The target is para-aminobenzoate synthase from Cytophagales.

Target sequence, possibly a single domain of the enzyme: MLLLLDNFDSFTYNLVDYFGRLGVEVKVVRNDVPLQELQKLPVEAVVLSPGPGAPRGAGSLMEVIFHYHERVPMLGICLGHQALGEFFGAKLEKGLRPMHGKISEIICQADPIFEGLPATMPVVRYHSLVLRHVPESMIPLAHTQEGELMAFRHRELPLYALQFHPEAALTTYGLHMLQNWLRIANFTG

Starting nanobody, numbered sequentially along the chain: QVQLQESGGGLVQAGGSLRLSCAVSGSSFSLSIKDWYRQAPGKQRELVASLYNRSLTYYADSVKGRFTITRDNAKNTVYLQMNSLKPEDTAVYYCHAIRRGPGGGGRGEHYWGQGTQVTVSS

Folding the sequences together gives this model.
């Protein structure tokens, strides 16, 4: 089962639709459901949705990360990127400017999540906070030209995170990134 | 091949203590998590305690403050110290672990021990 932890995000069902196009059914659970109820489900991978505010105020988000971070593959998106980064010791700070649906170019490192994609690509951003002071356990995968972190993975664990919105239509290669992540997670629905 | 062997179960009076052991053997020890689960008759298997690689620990609410999970790396053994035992702790206790390949990819391989019976009499 692919669990999508919904942080009360307006675009959650765009993610559901994208995974459906890739042949994967997702179980959507909101972040106000206690961890004990999630522990009853046969979870095989976790997606952490975008959402408002900061990670520490987003219901069970940090508990879900604590429970699952060594158990299953995980993908954090926007708020989920910030939550995973903070969990591993990065600092969440104000970015250079608030982003409200703006398109940025990102510069990507070689990595399986970008397999078959160009080294630079357009992405849609909806955030005012970014991760800084990245610890050694996190491997940066993409930045803006200004140096703001846009993607990372964990060095040892099957954990990926994207600060931008792969589910947005103007994130041209977003569906392909999700397909690459499903391959990395060995998850074929 | 990773193998898990539980020991230390038995009959104990309420309020007593037991220490369960899970000996881990096999080729590679890149195990991410070591868990203790338990299953009482007619109930679903439940997570009791977890030891993560970062030395983080988890305990179910029903055992918090009474049970302690530890690891002896030299012996490749995980322990569950169970204090202040209650009749509702009566169950088969299972050791569980996850092994991941190099680079941490995929969903990992799950390993289970055979279980050891713990019976707490009132």
């Amino acid at each position: 089962m692919l669990l999508l932890l919904d942080n009360f995000d307006s675009f959650t069902y765009n993610l559901v639709d994208y995974f459906g196009r890739l042949g994967v059914e997702v179980k959507v659970v909101r972040n106000d459901v206690p961890l004990q109820e999630l522990q009853k489900l046969p979870v095989e991978a976790v997606v952490l949705s975008p959402g408002p505010g900061a990670p520490r105020g987003a219901g069970s988000l940090m508990e879900v990360i604590f429970h699952y971070h060594e158990r299953v593959p995980m993908l954090g998106i926007c708020l989920g990127h910030q939550a995973l980064g903070e969990f591993f010791g990065a600092k969440l700070e104000k970015g250079l400017r608030p982003m409200h649906g703006k398109i940025s170019e990102i510069i990507c490192q070689a990595d399986p999540i970008f397999e078959g994609l160009p080294a630079t690509m357009p992405v849609v951003r909806y955030h005012s906070l970014v991760l800084r002071h990245v610890p050694e356990s996190m491997i940066p995968l993409a930045h803006t030209q200004e140096g703001e972190l846009m993607a990372f993975r964990h060095r040892e664990l099957p954990l990926y995170a994207l600060q931008f919105h792969p589910e947005a239509a103007l994130t041209t290669y977003g569906l392909h990134m999700l397909q690459n992540w499903l391959r990395i997670a060995n998850f074929t629905g | 091949q990773v193998q898990l062997q539980e020991s230390g179960g038995g009959l104990v009076q309420a309020g007593g203590s037991l220490r369960l052991s899970c000996a881990v053997s096999g080729s590679s020890f890149s195990l991410s998590i070591k868990d203790w689960y338990r299953q009482a008759p007619g109930k679903q298997r439940e997570l009791v305690a977890s030891l993560y690689n970062r030395s983080l620990t988890y305990y179910a609410d029903s055992v918090k403050g009474r049970f302690t999970i530890t690891r002896d790396n030299a012996k490749n053994t995980v322990y569950l110290q169970m204090n202040s035992l209650k009749p509702e702790d009566t169950a088969v206790y299972y050791c569980h672990a996850i092994r991941r390949g190099p680079g941490g990819g995929g969903r990992g391989e799950h390993y289970w021990g055979q279980g050891t019976q713990v019976t707490v009499s009132s």

All structures and binding effects here are model predictions and should not be taken as experimental findings.

## Step 1: G103V

How is G103V predicted to fare against the reference, the best design so far and for now the starting nanobody?

Result: It fares far worse. G103, in the nanobody's CDR3, only grazes target R155 and E156, yet with valine the model cannot place the binder reliably. The loop may need glycine's small size or its freedom to adopt unusual backbone angles.

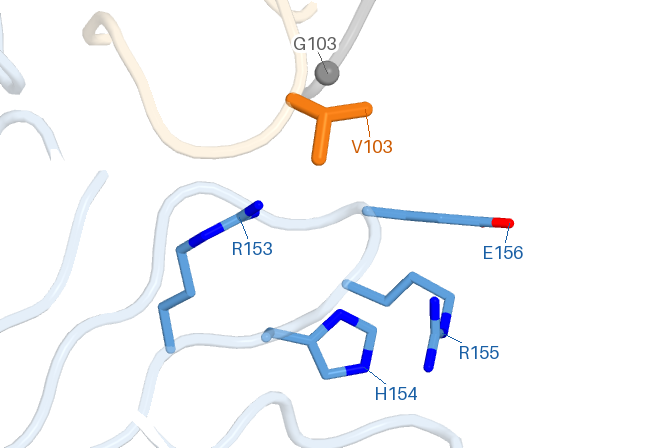
G103V near target R153, H154, R155 and E156, with the old side chain in gray, the new in orange and target residues in blue. Only one of the repeated predictions is pictured each time, with dashes for its possible hydrogen bonds; some don't hold up in repeat predictions, and the text doesn't count them.

## Step 2: Y58P

Is Y58P predicted to improve on the reference?

Result: No, it is a large step backward. Y58 in CDR2 hydrogen-bonds to target Q39, while the proline variant has no dependable docking position. Proline removes that bonding group, but it also restricts the backbone and lacks an amide hydrogen, so it may distort CDR2.

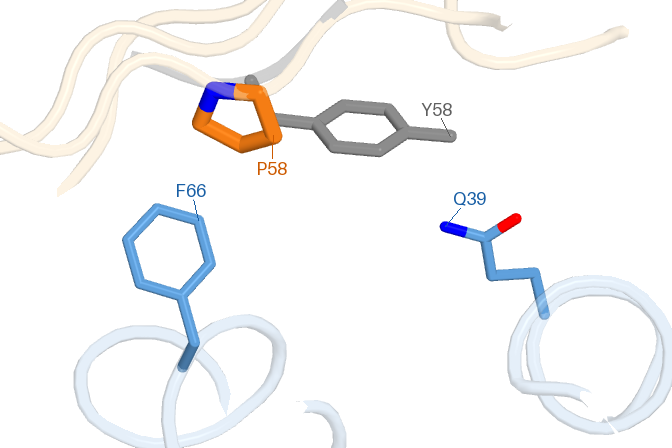
Y58P laid onto the earlier design's pose, with target Q39 and F66.

## Step 3: G104M

Should we expect G104M to bind worse than the reference?

Result: No, about the same. G104 in CDR3 shares a backbone hydrogen bond with target E156, whereas methionine merely brushes target I184. Binder R54 gains contact with target F88, and binder R100 loses its packing against target P158. These changes may offset one another, and the reference stays.

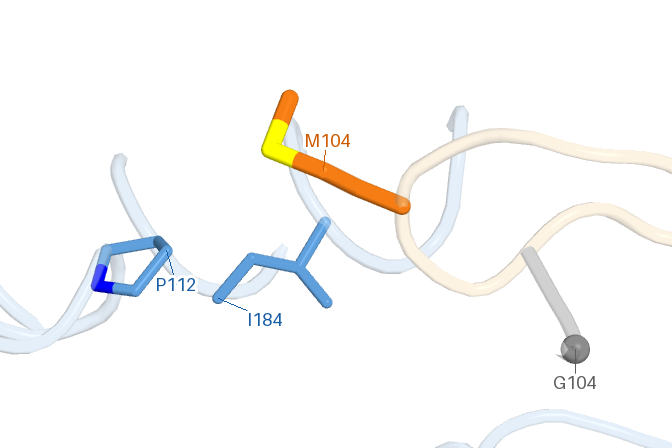
G104M with target P112 and I184, the old binder laid onto the new pose.

## Step 4: G105R

How does G105R compare with the reference in the predictions?

Result: It fares better and becomes the new reference. G105 in CDR3 lies lightly against target P158, and arginine extends that slight contact to target P112 and I184. Its long side chain might cover a little of this nonpolar surface, but such faint contacts do not fully explain the gain.

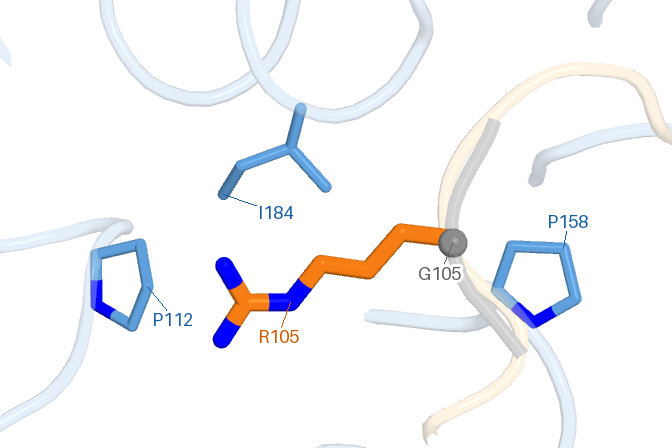
G105R beside target P112, P158 and I184.

## Step 5: I33W

Does the model rate I33W as an improvement?

Result: No, it falls far behind the reference. I33 in CDR1 rests against target R71, and with tryptophan the binding position becomes uncertain. Binder D35, S50, Y52 and I98 also meet R71 in the starting complex, so there is probably no room for a bulky double ring.

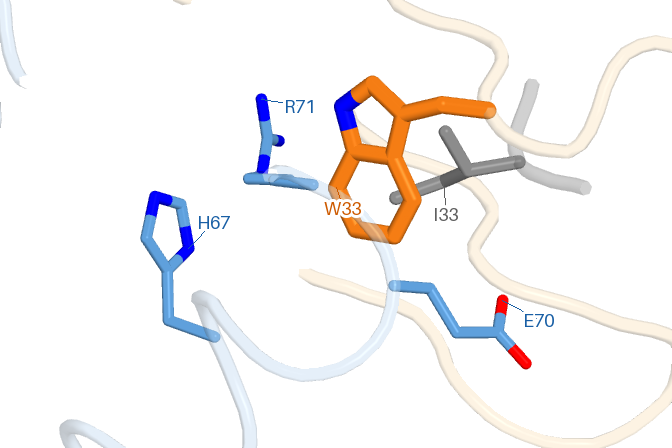
I33W with target H67, E70 and R71.

## Step 6: I98V

Is I98V predicted to weaken binding?

Result: Yes, it is far worse than the reference. I98 in CDR3 presses against target R71, and the valine variant cannot be docked with confidence. Valine is just one carbon smaller, which suggests that the position depends on isoleucine's precise reach and shape.

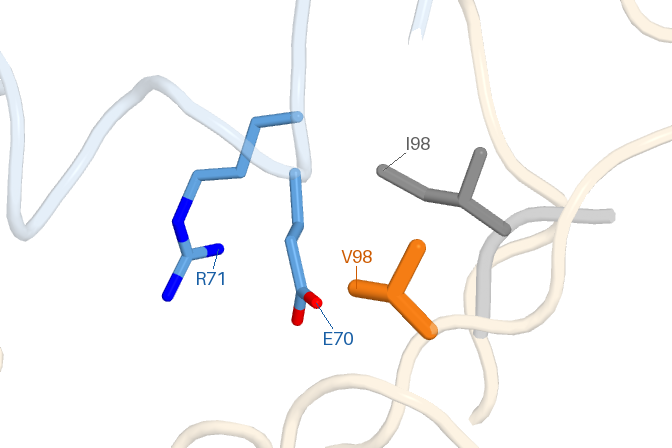
I98V near target E70 and R71.

## Step 7: R107Y

What does the model make of R107Y relative to the reference?

Result: It fares far worse. R107 in CDR3 forms a salt bridge with target E44, lies against target P73 and F187, and hydrogen-bonds to the backbone of target N186. With tyrosine, no trustworthy complex emerges. A neutral, rigid ring probably cannot replace arginine's combination of positive charge and flexible reach.

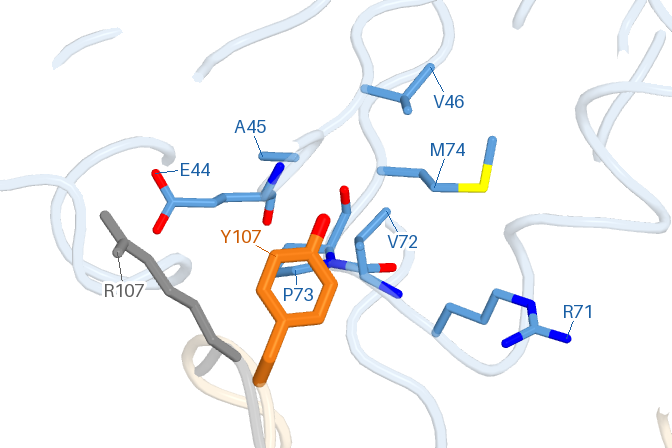
R107Y laid onto the earlier design's pose, with target residues including E44, R71, V72 and P73.

## Step 8: G103S

Is G103S expected to do better than the reference?

Result: No, it does far worse. In this reference, G103 in CDR3 skims target R153, R155, E156 and L157, and serine leaves the binder's placement unresolved. Since small, polar serine fares as poorly as valine, the likely requirement is glycine itself, for its flexibility or its lack of a side chain.

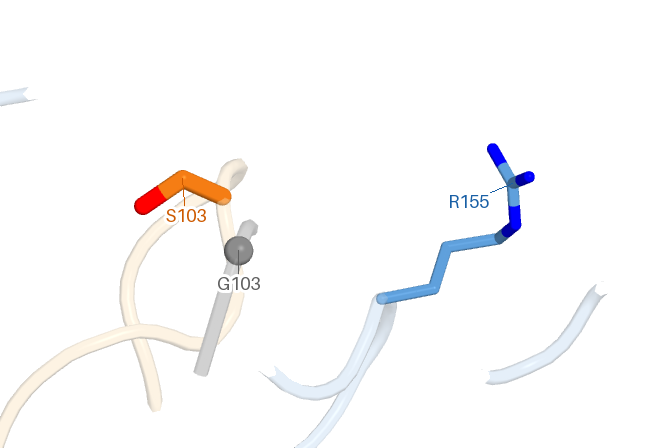
G103S beside target R155.

## Step 9: R100F

Should R100F bind worse than the reference, according to the model?

Result: No, it is predicted to bind far better and becomes the reference, keeping G105R. R100 in CDR3 hydrogen-bonds to the backbone of target R71 and contacts target P158. Phenylalanine gives up that bond but nestles among target E70, R71, V72, L157 and P158.

Valine, leucine, proline and the carbon stems of the charged residues offer a largely nonpolar surface, which plausibly suits an aromatic ring. The gain comes despite the loss of two more hydrogen bonds, from binder Y58 to target Q39 and from binder G104 to target E156.

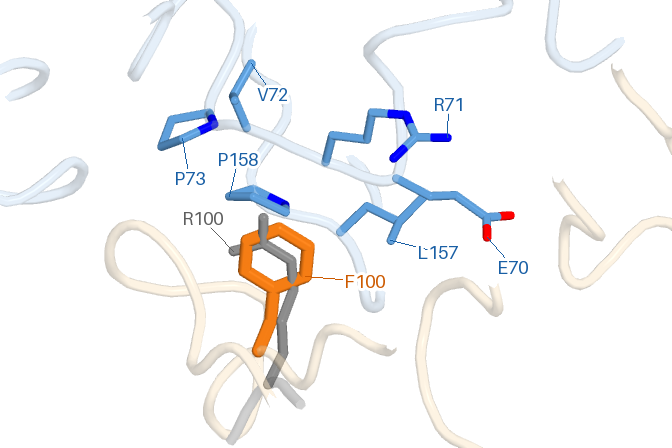
R100F among target E70, R71, V72, P73, L157 and P158.

## Step 10: Y58T

How is Y58T expected to fare against the reference?

Result: It fares about equally and is not kept. Y58 in CDR2 now has only glancing contact with target Q39 and F66, while threonine sits against F66. The tyrosine ring seems dispensable in this design, which suggests that proline's earlier effect came from the backbone.

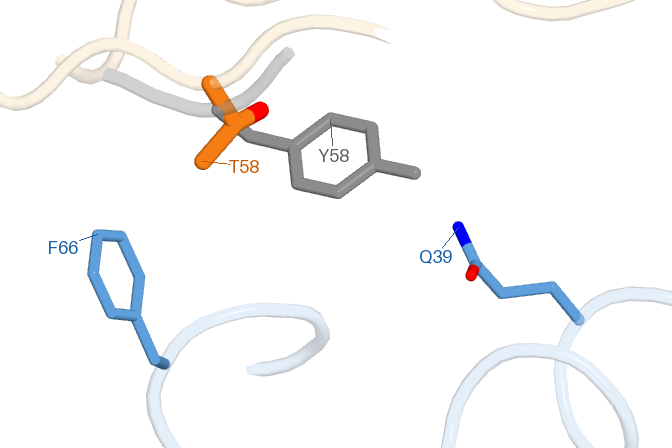
Y58T with target Q39 and F66.

## Step 11: T57V

Is T57V a predicted improvement on the reference?

Result: No, the two are roughly equal, so the reference stands. Valine replaces threonine's hydroxyl with a methyl group, and either residue at this CDR2 position only grazes target F66. Polarity probably matters little so near the edge of the interface.

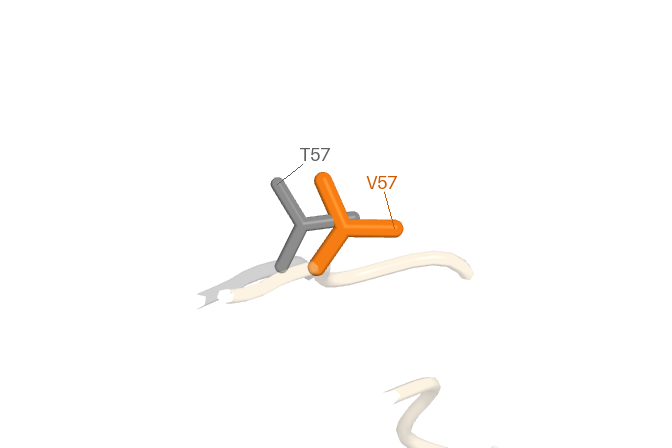
T57V, with no target residue close enough to be drawn.

## Step 12: I98H

Do the predictions put I98H below the reference?

Result: Yes, far below. Like isoleucine at this CDR3 position, histidine lies against target R71, and it adds a hydrogen bond to the backbone of target E70. Binder S32, however, loses its own bond to that backbone. The exchange alone hardly explains so large a drop, but together with I98V it suggests a site closely fitted to isoleucine.

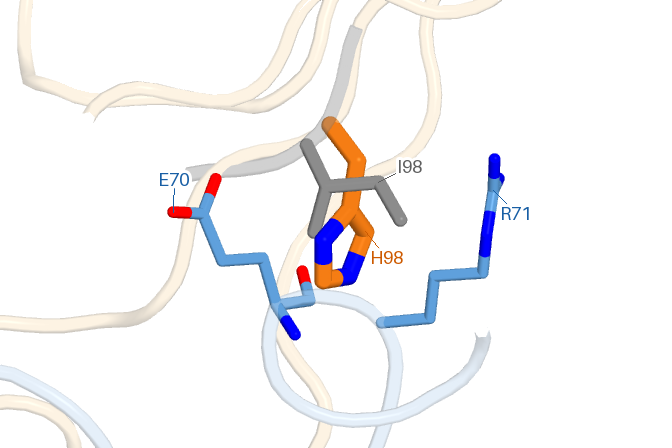
I98H beside target E70 and R71.

## Step 13: R54M

Where does R54M stand against the reference in the predictions?

Result: It is about level and is not carried forward. R54 in CDR2 brushes target E70, F87 and F88, while methionine makes no lasting contact with the target. The arginine's charge and light contacts apparently contribute little.

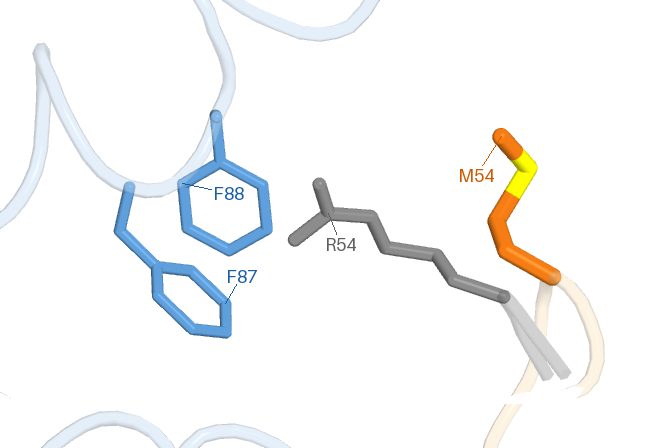
R54M near target F87 and F88.

## Step 14: N53H

Is N53H predicted to be a gain over the reference?

Result: No, it is roughly equal, and asparagine stays. N53 in CDR2 leans on target E70 and hydrogen-bonds to it through the binder's backbone. Histidine loses the packing but keeps the bond. A backbone bond needs no particular side chain, which may be why the substitution is tolerated.

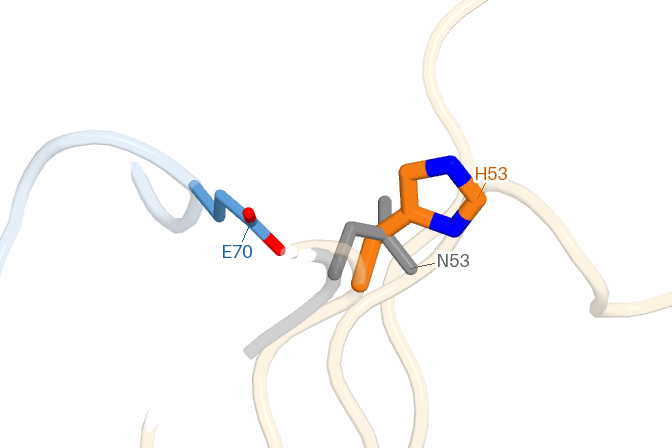
N53H beside target E70.

## Step 15: R107E

Should we expect weaker binding from R107E than from the reference?

Result: Yes, it is predicted to be worse. Glutamate at this CDR3 position loses arginine's salt bridge with target E44 and its packing against target E44, P73 and F187, leaving faint contact with target P73, A185 and N186. Binder G104 regains its backbone bond with target E156, while binder S32 loses its bond to the backbone of target E70. As with tyrosine, losing the long, positive side chain is the likely cost, and glutamate may also be repelled by E44.

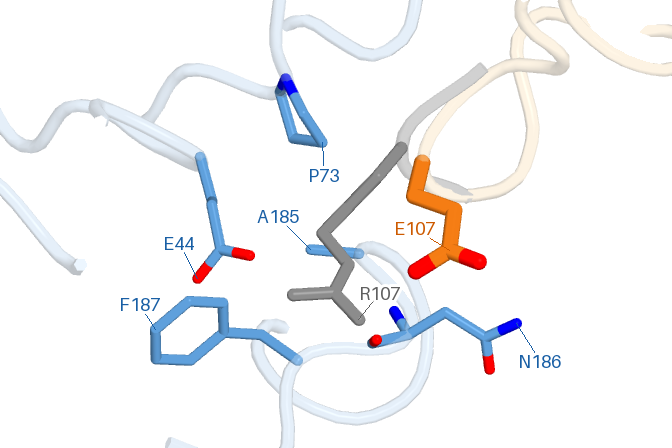
R107E with target E44, P73, A185, N186 and F187.

## Step 16: I33V

How is I33V predicted to compare with the reference?

Result: It fares better and becomes the reference. I33 in CDR1 rests against target R71, whereas valine contacts both R71 and target E70 and bonds to E70 through its own backbone. Binder S32 trades its hydrogen bond to the E70 backbone for packing against that residue. Binder Y52 gains a hydrogen bond to R71 and loses one to the backbone of target F66. The smaller side chain may let CDR1 settle closer, which also fits the poor prediction for tryptophan.

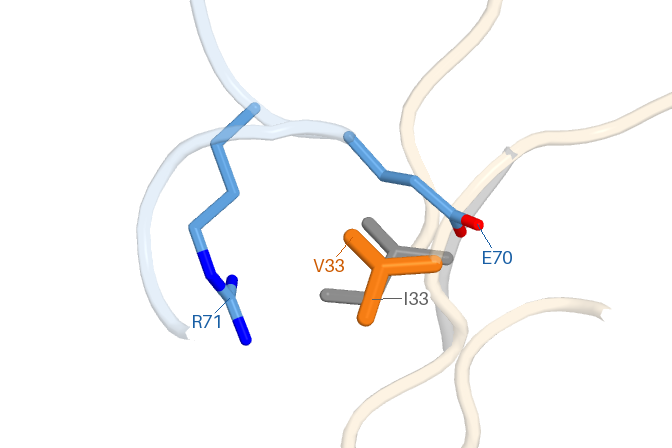
I33V against target E70 and R71.

## What the target wants

The best design overall carries I33V, R100F and G105R. It is predicted to bind far better than the starting nanobody, and its modelled interface is confident.

Final sequence: QVQLQESGGGLVQAGGSLRLSCAVSGSSFSLSVKDWYRQAPGKQRELVASLYNRSLTYYADSVKGRFTITRDNAKNTVYLQMNSLKPEDTAVYYCHAIRFGPGGRGRGEHYWGQGTQVTVSS

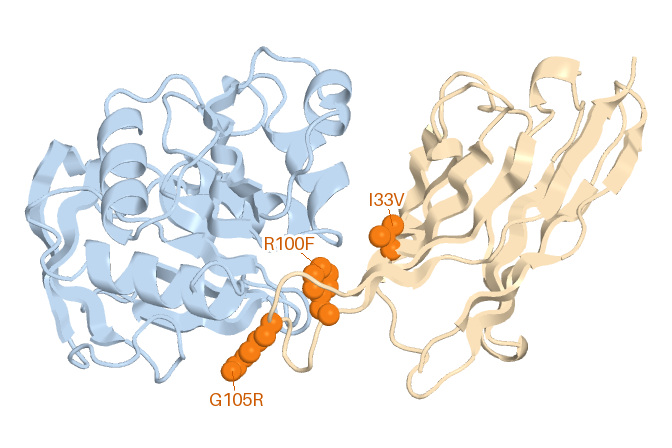
The whole final complex, with the target in pale blue, the binder in pale orange and the side chains that differ from the start as orange spheres.

The modelled interface centres on the target loop containing E70 and R71. Binder D35 forms a salt bridge with R71, S50 and Y52 hydrogen-bond to it, and V33, I98 and F100 enclose it, while binder S32, V33 and N53 engage E70. To one side, binder Y52 and L56 cover the target helix at F66. Elsewhere, binder G106 shares a backbone bond with target I184. The preferences at 32, 35, 50, 52, 56 and 106 remain untested.

The predictions favor a compact nonpolar residue, valine, at binder position 33, isoleucine at 98, and phenylalanine at 100 to cover target V72, L157 and P158. They also favor glycine at 103, arginine at 107 to pair with target E44, and, for less clear reasons, arginine at 105. Binder positions 53, 54, 57, 58 and 104 each accept a substitution with little predicted effect.

The changes to avoid, according to the model, are bulk at 33, a shorter or polar residue at 98, proline at 58, even a small side chain at 103, and loss of the positive charge at 107.